# Fitting a nanobody to mannose-6-phosphate isomerase

The site on this bacterial mannose-6-phosphate isomerase mixes acidic side chains, exposed leucines and glycine-bearing loops. A binder has to cover the greasy patches without stranding the charges beside them.

Target: MIKRADEMVKEIKEQMRGGKGSVEILHIFKQEELKGKARLCAKITINPGCSIGLHQHDNEEEIFYVVKGKGTVDDNGTLSEVKAGDAILTGNGASHAVENTGDEPLEMIAIILLY

Starting nanobody: QVQLQESGGGLVQAGGSLRLSCAASGGISRRYSMAWFRQAPGKAREFAAGILAYKGTTDYEDSVKGRFTISRDNAKNTMYLQMNSLKPEDTAVYYCAALRSFSRYYLRKPEEYEYWGKGTQVTVSS

In silico complex, binder last:
């Protein structure tokens, strides 16, 4: 299956998980299109000053892979900066938050795998 | 639950110094930016100084820059404001505040702050 860019569904989340501003979620594949145990396969775009608030992943895990830009992450209490090429894995009851503390869009691939 | 308590206010002569403290309890961590706002009689509450979460980058309102120094002791969960070369115009109630964000875009904006202290009076006599 090849999915074309213009077939992908985009949604805008305001104050996602209690964060600041808005977050764009481009669903690369819908859950029903996946045979594997996943509930999210998306590209997330976070503009400067916008964020995904602190939230828990229980009985699942989320992969972020940074494609472009940079940001600040709280990964279960570990605070760090991330940039293009970096990856974050949070699951098994752990929590995370992501904020674009840079001056350019932060773009990440996001995949949530179910346990 | 976050609670903030200011101390160190008082009466001081112009040219003098004061050090304000803001003790945080109930879960303040390095993920919170903190700031001092001040309110003079008959005026709106205004930003004086702030310190960002995580990296601790500081920011100052122009009229206090070079005279005030904000600092933070994470082990004690306490923020400080060293105020030197005080002027009568610095007379105000000083409030500490906390905001869960790493971004300087919100640091000066009182409406973005989630937690506030009750304030401490600073009076600078001529």

All structures and binding effects here are computed, and none is measured. Numbering runs sequentially along each chain, not by an antibody scheme, and mutations are always in the binder.

## The L79 strand and the CDR3 contacts

With R30->S and Y54->L, the first mutant is far less likely to bind, by the model. Originally, CDR1's R30 rests on target L79, while CDR2's Y54 covers target T72, L79 and S80. Both replacements are smaller and may uncover this patch, but no reliable pose emerges to show it.

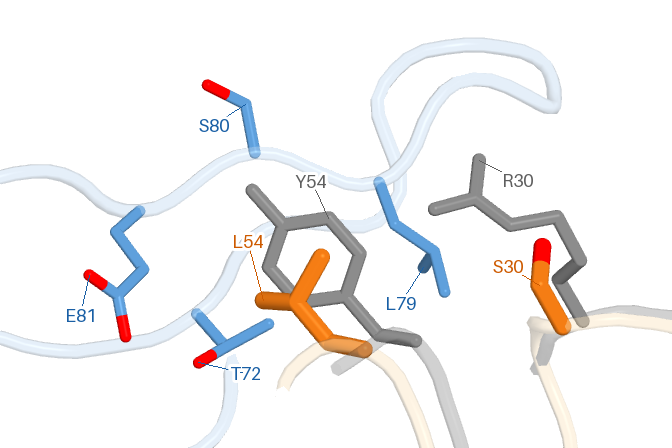
Y54->L and R30->S by target T72, L79, S80 and E81, with old side chains gray, new ones orange and target residues blue. In every panel, a dashed line is a polar contact in that particular model; a bond that most other predictions lack is treated as absent in the text.

Y54->I with S103->D also comes out far behind in the prediction, again without a dependable pose. Binder S103 hydrogen-bonds through its backbone to target E99, so an aspartate there could bring like charges together.

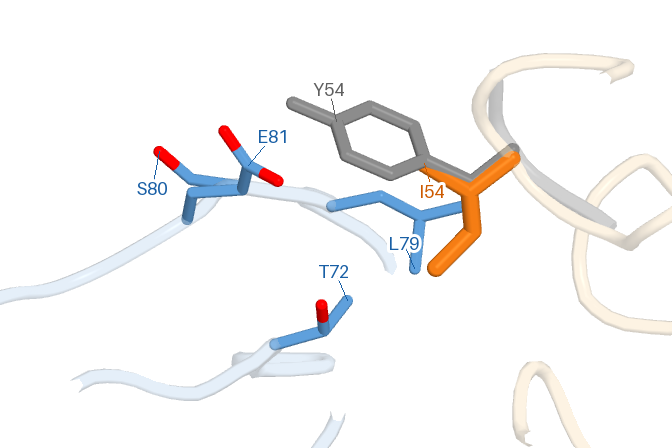
Y54->I, overlaid on the earlier pose, near target T72, L79, S80 and E81.

R100->E and Y106->D make binding much less likely, by the model, and leave the placement uncertain. Binder R100 only grazes target L54, but Y106 lies against target K20 and G49 and hydrogen-bonds to the latter's backbone. Losing that ring or adding acids near an acidic surface could each hurt.

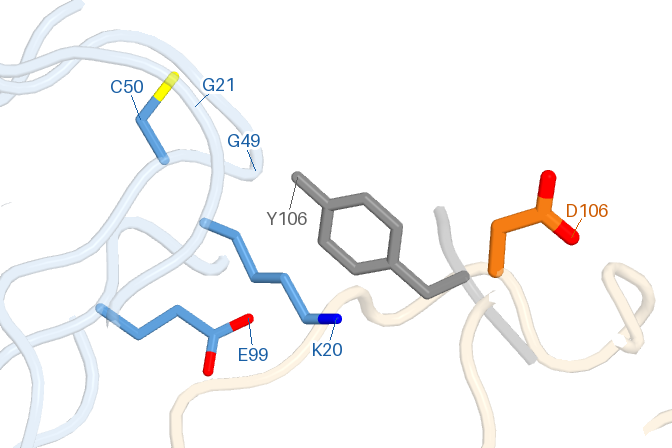
Y106->D, overlaid on the earlier pose, near target K20, G21, G49, C50 and E99.

F102->Y plus E112->P falls behind in the prediction. The tyrosine keeps phenylalanine's packing on target T72, L79 and E99 and its backbone bond to E99. Proline gives up the salt bridge to target K20, the more visible loss.

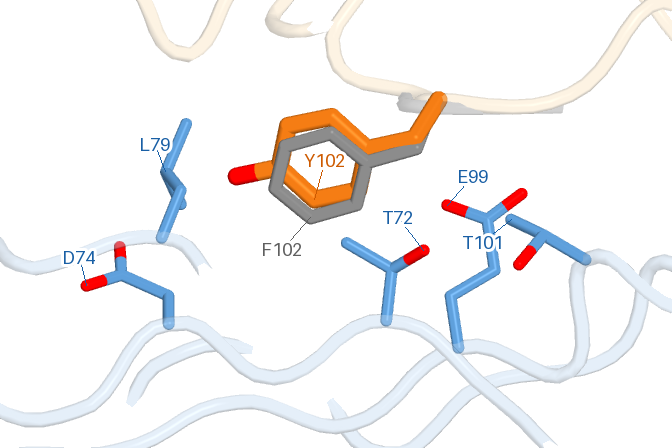
F102->Y beside target T72, D74, L79, E99 and T101.

## Around target D74 and D103

R100->Y with Y105->R is more likely to bind, by the model, and becomes the working design. Where arginine hardly reached the target, Y100 packs on target L54 and A97 and hydrogen-bonds to D74. R105 keeps the old tyrosine's packing on target P48 and G49 and its bond to the G102 backbone, adding a salt bridge to target D103. Either mutation could explain the gain. Nearby, binder Y54 shifts toward target D74, and binder K55 leaves target E81.

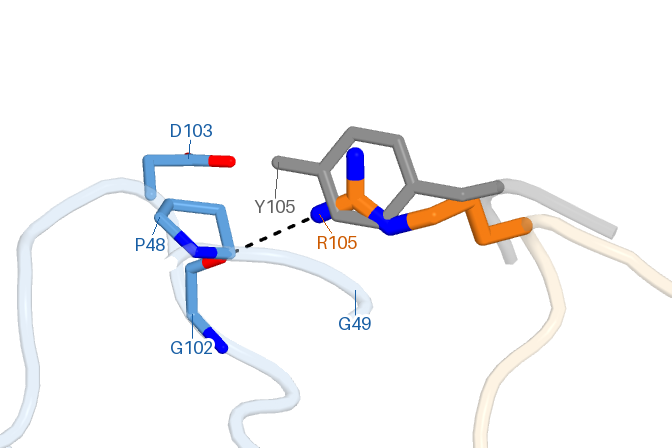
Y105->R among target P48, G49, G102 and D103.

K55->G comes out ahead in the prediction and is carried forward. Neither residue holds a steady target contact here. Binder R31 gains target G77, while binder Y54 releases target D74 and G77. Glycine may let CDR2 settle differently, though the contacts offer no clear explanation.

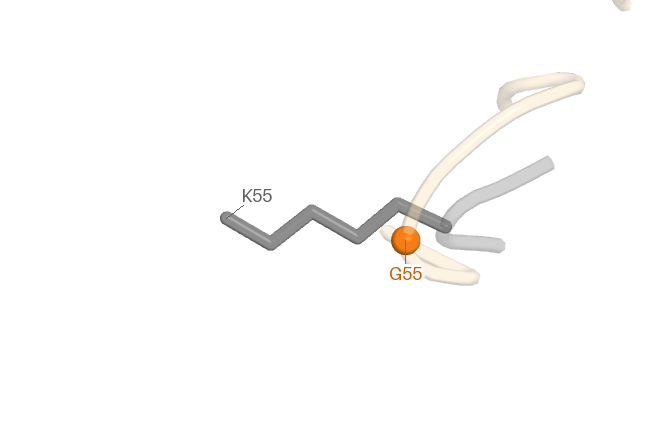
K55->G, with the old binder overlaid on the new pose and no target residue close enough to draw.

Combining F102->Y and Y106->R puts the next mutant far behind in the prediction, with no trustworthy pose. Binder F102 had covered target T72, D74 and L79, and may have little room for a hydroxyl. Arginine at 106 would also replace a packed ring with a positive charge beside target K20.

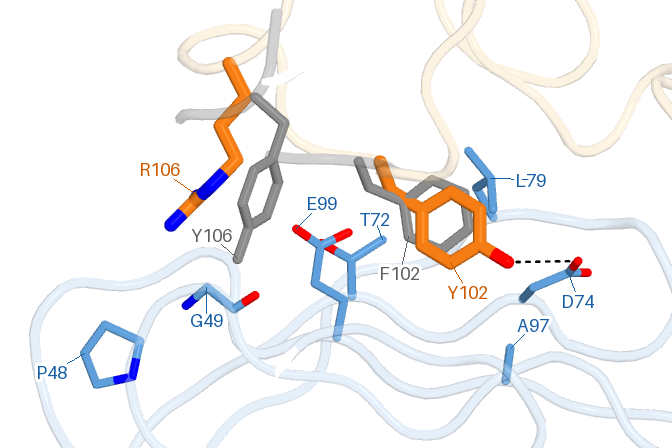
F102->Y and Y106->R near target P48, G49, T72, D74, L79, A97 and E99.

## CDR1, CDR2 and the contact with target K20

The R31->M, Y54->T mutant is far less likely to bind, by the model. Methionine packs on target L54, D74 and A97 but cannot reproduce arginine's salt bridge to D74. Threonine reaches only target L79, whereas tyrosine spanned T72, L79, S80 and E81. Lost charge pairing and lost coverage may both count.

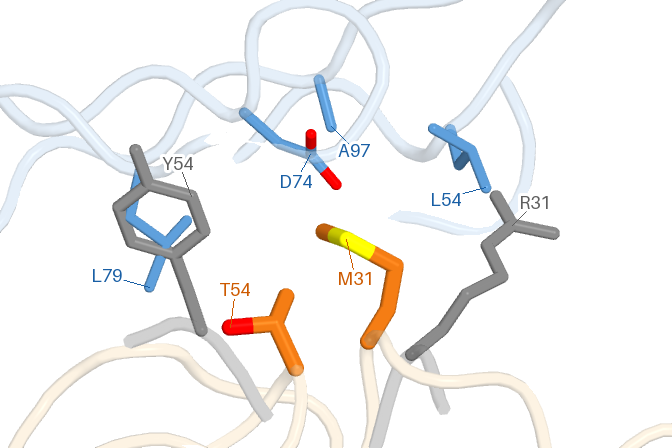
R31->M and Y54->T by target L54, D74, L79 and A97, with the old binder overlaid on the new pose.

A53->K and E112->Y leave the mutant well behind in the prediction, a large setback. Lysine lies on target L79, which alanine only brushed, and tyrosine trades the salt bridge to target K20 for packing. Binder Y100 gains a backbone bond to K20 but stops packing on target D74. The new contacts apparently do not repay the losses.

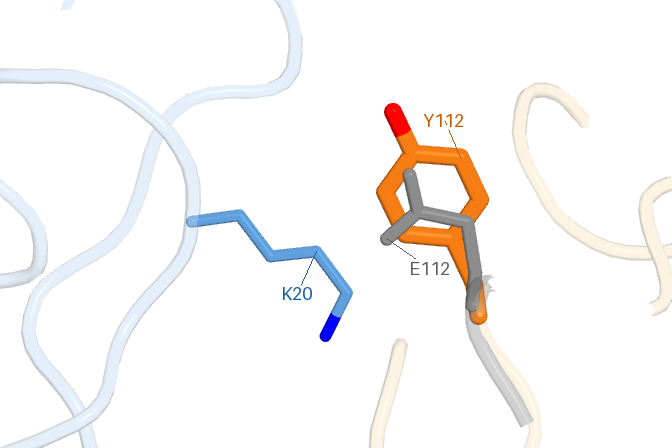
E112->Y beside target K20.

For R31->L with F102->Y, binding is much less likely, by the model. Leucine touches target G77 and L79, abandoning target L54 and the D74 salt bridge. Y102 keeps phenylalanine's contacts, so suspicion falls on the missing arginine, although the hydroxyl is not cleared.

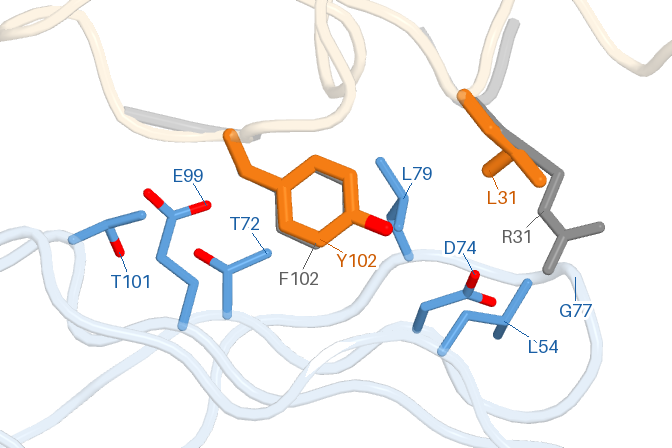
F102->Y and R31->L among target L54, T72, D74, G77, L79, E99 and T101.

S29->F with Y54->L comes out ahead in the prediction, giving a new working design. Position 29 has no stable target contact before or after, and leucine retains only target L79 and S80. However, binder R30 now hydrogen-bonds to the target G77 backbone, and R31 moves from G77 to pack on target D74, suggesting that CDR1 has resettled. Leucine at 54 is evidently acceptable here, so the first mutant's trouble may lie with R30->S or its different background.

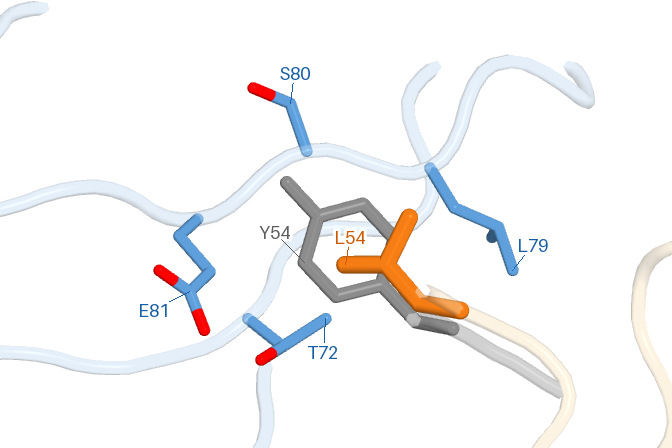
Y54->L against target T72, L79, S80 and E81.

## The CDR3 flanks and the L79 patch

Reverting with Y100->R and R105->Y makes the mutant far less likely to bind, by the model. R100 keeps only target L54, losing D74 and A97, and Y105 has no lasting hold on the target, forfeiting the D103 salt bridge. This supports the earlier pair without separating its members.

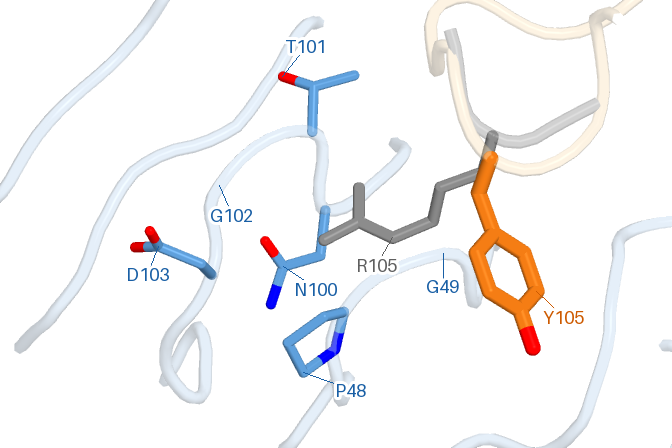
R105->Y near target P48, G49, N100, T101, G102 and D103.

Binder L54->I comes out about level in the prediction, and leucine stays. Isoleucine adds target T72 to L79 and S80, so this patch seems indifferent to where the side chain branches.

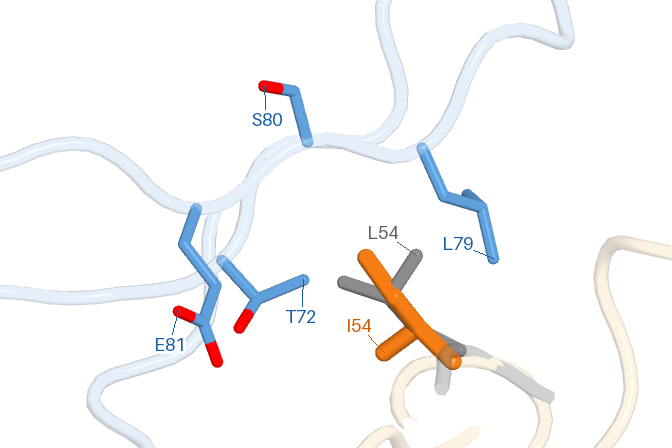
Binder L54->I against target T72, L79, S80 and E81.

S101->T together with R105->P is less likely to bind, by the model. Threonine preserves serine's hydrogen bond to target E99, and binder S103 now bonds there too. Proline loses arginine's hold on target P48, G49, G102 and D103, which is the likelier cost.

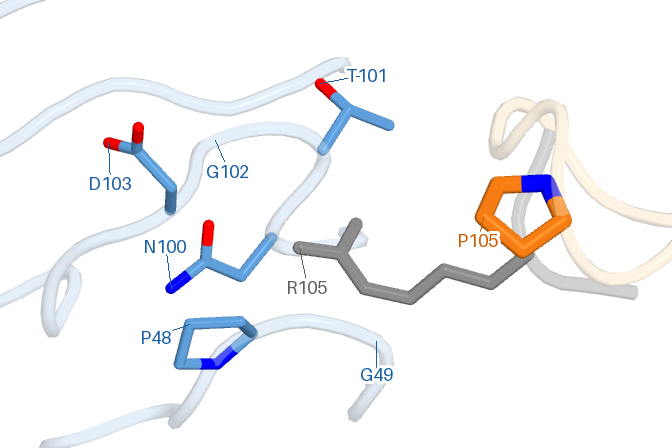
R105->P near target P48, G49, N100, T101, G102 and D103.

With binder L54->Y and E112->Q, the prediction is essentially unchanged, and neither is kept. Tyrosine extends coverage to target T72 and E81, while glutamine turns the salt bridge with target K20 into a hydrogen bond. Both may be tolerated, or their effects may cancel.

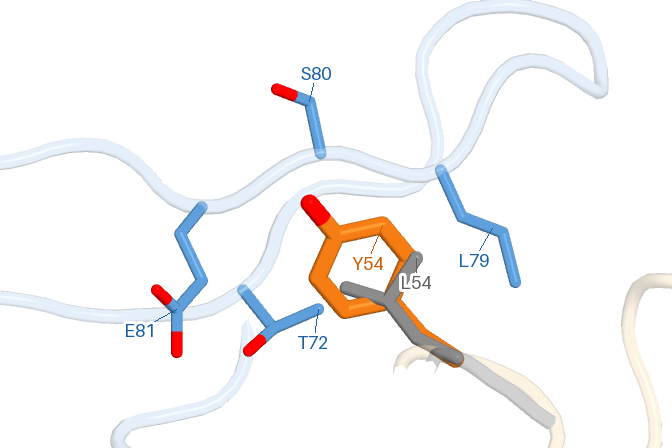
Binder L54->Y against target T72, L79, S80 and E81.

## The whole interface

The best design carries S29->F, Y54->L, K55->G, R100->Y and Y105->R. It comes out far ahead of the start in the prediction, with a confidently modelled interface.

Final nanobody: QVQLQESGGGLVQAGGSLRLSCAASGGIFRRYSMAWFRQAPGKAREFAAGILALGGTTDYEDSVKGRFTISRDNAKNTMYLQMNSLKPEDTAVYYCAALYSFSRRYLRKPEEYEYWGKGTQVTVSS

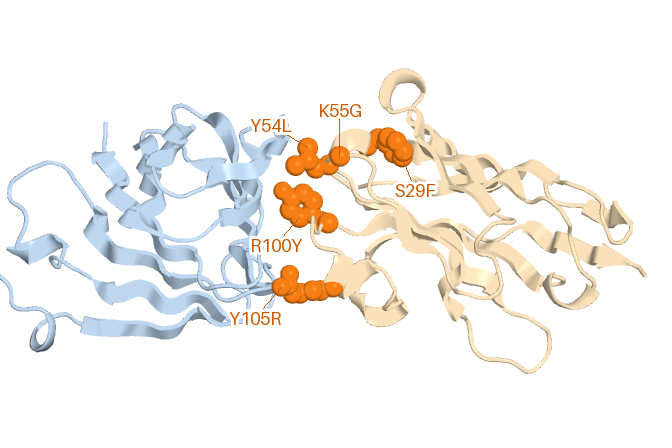
The final complex, with the target pale blue, the binder pale orange and side chains that differ from the start as orange spheres.

The predictions favor meeting the target's acids with complementary side chains: binder R31 and Y100 at target D74, R105 at target D103, and a small hydroxyl at binder 101 for target E99. Around target L79, they favor F102 and a sizeable hydrophobic residue at binder 54, where leucine, isoleucine and tyrosine all serve. Binder R30 and Y106 supply hydrogen bonds to the target backbone, while target K20 suits glutamate, or perhaps glutamine, at binder 112. Glycine is preferred to lysine at binder 55.

The predictions discourage hydrophobic replacements for R31, charged replacements for Y106, added acids in CDR3, proline at 105 or 112, and tyrosine at 102. Each was tried only alongside another mutation, so the individual blame remains an inference.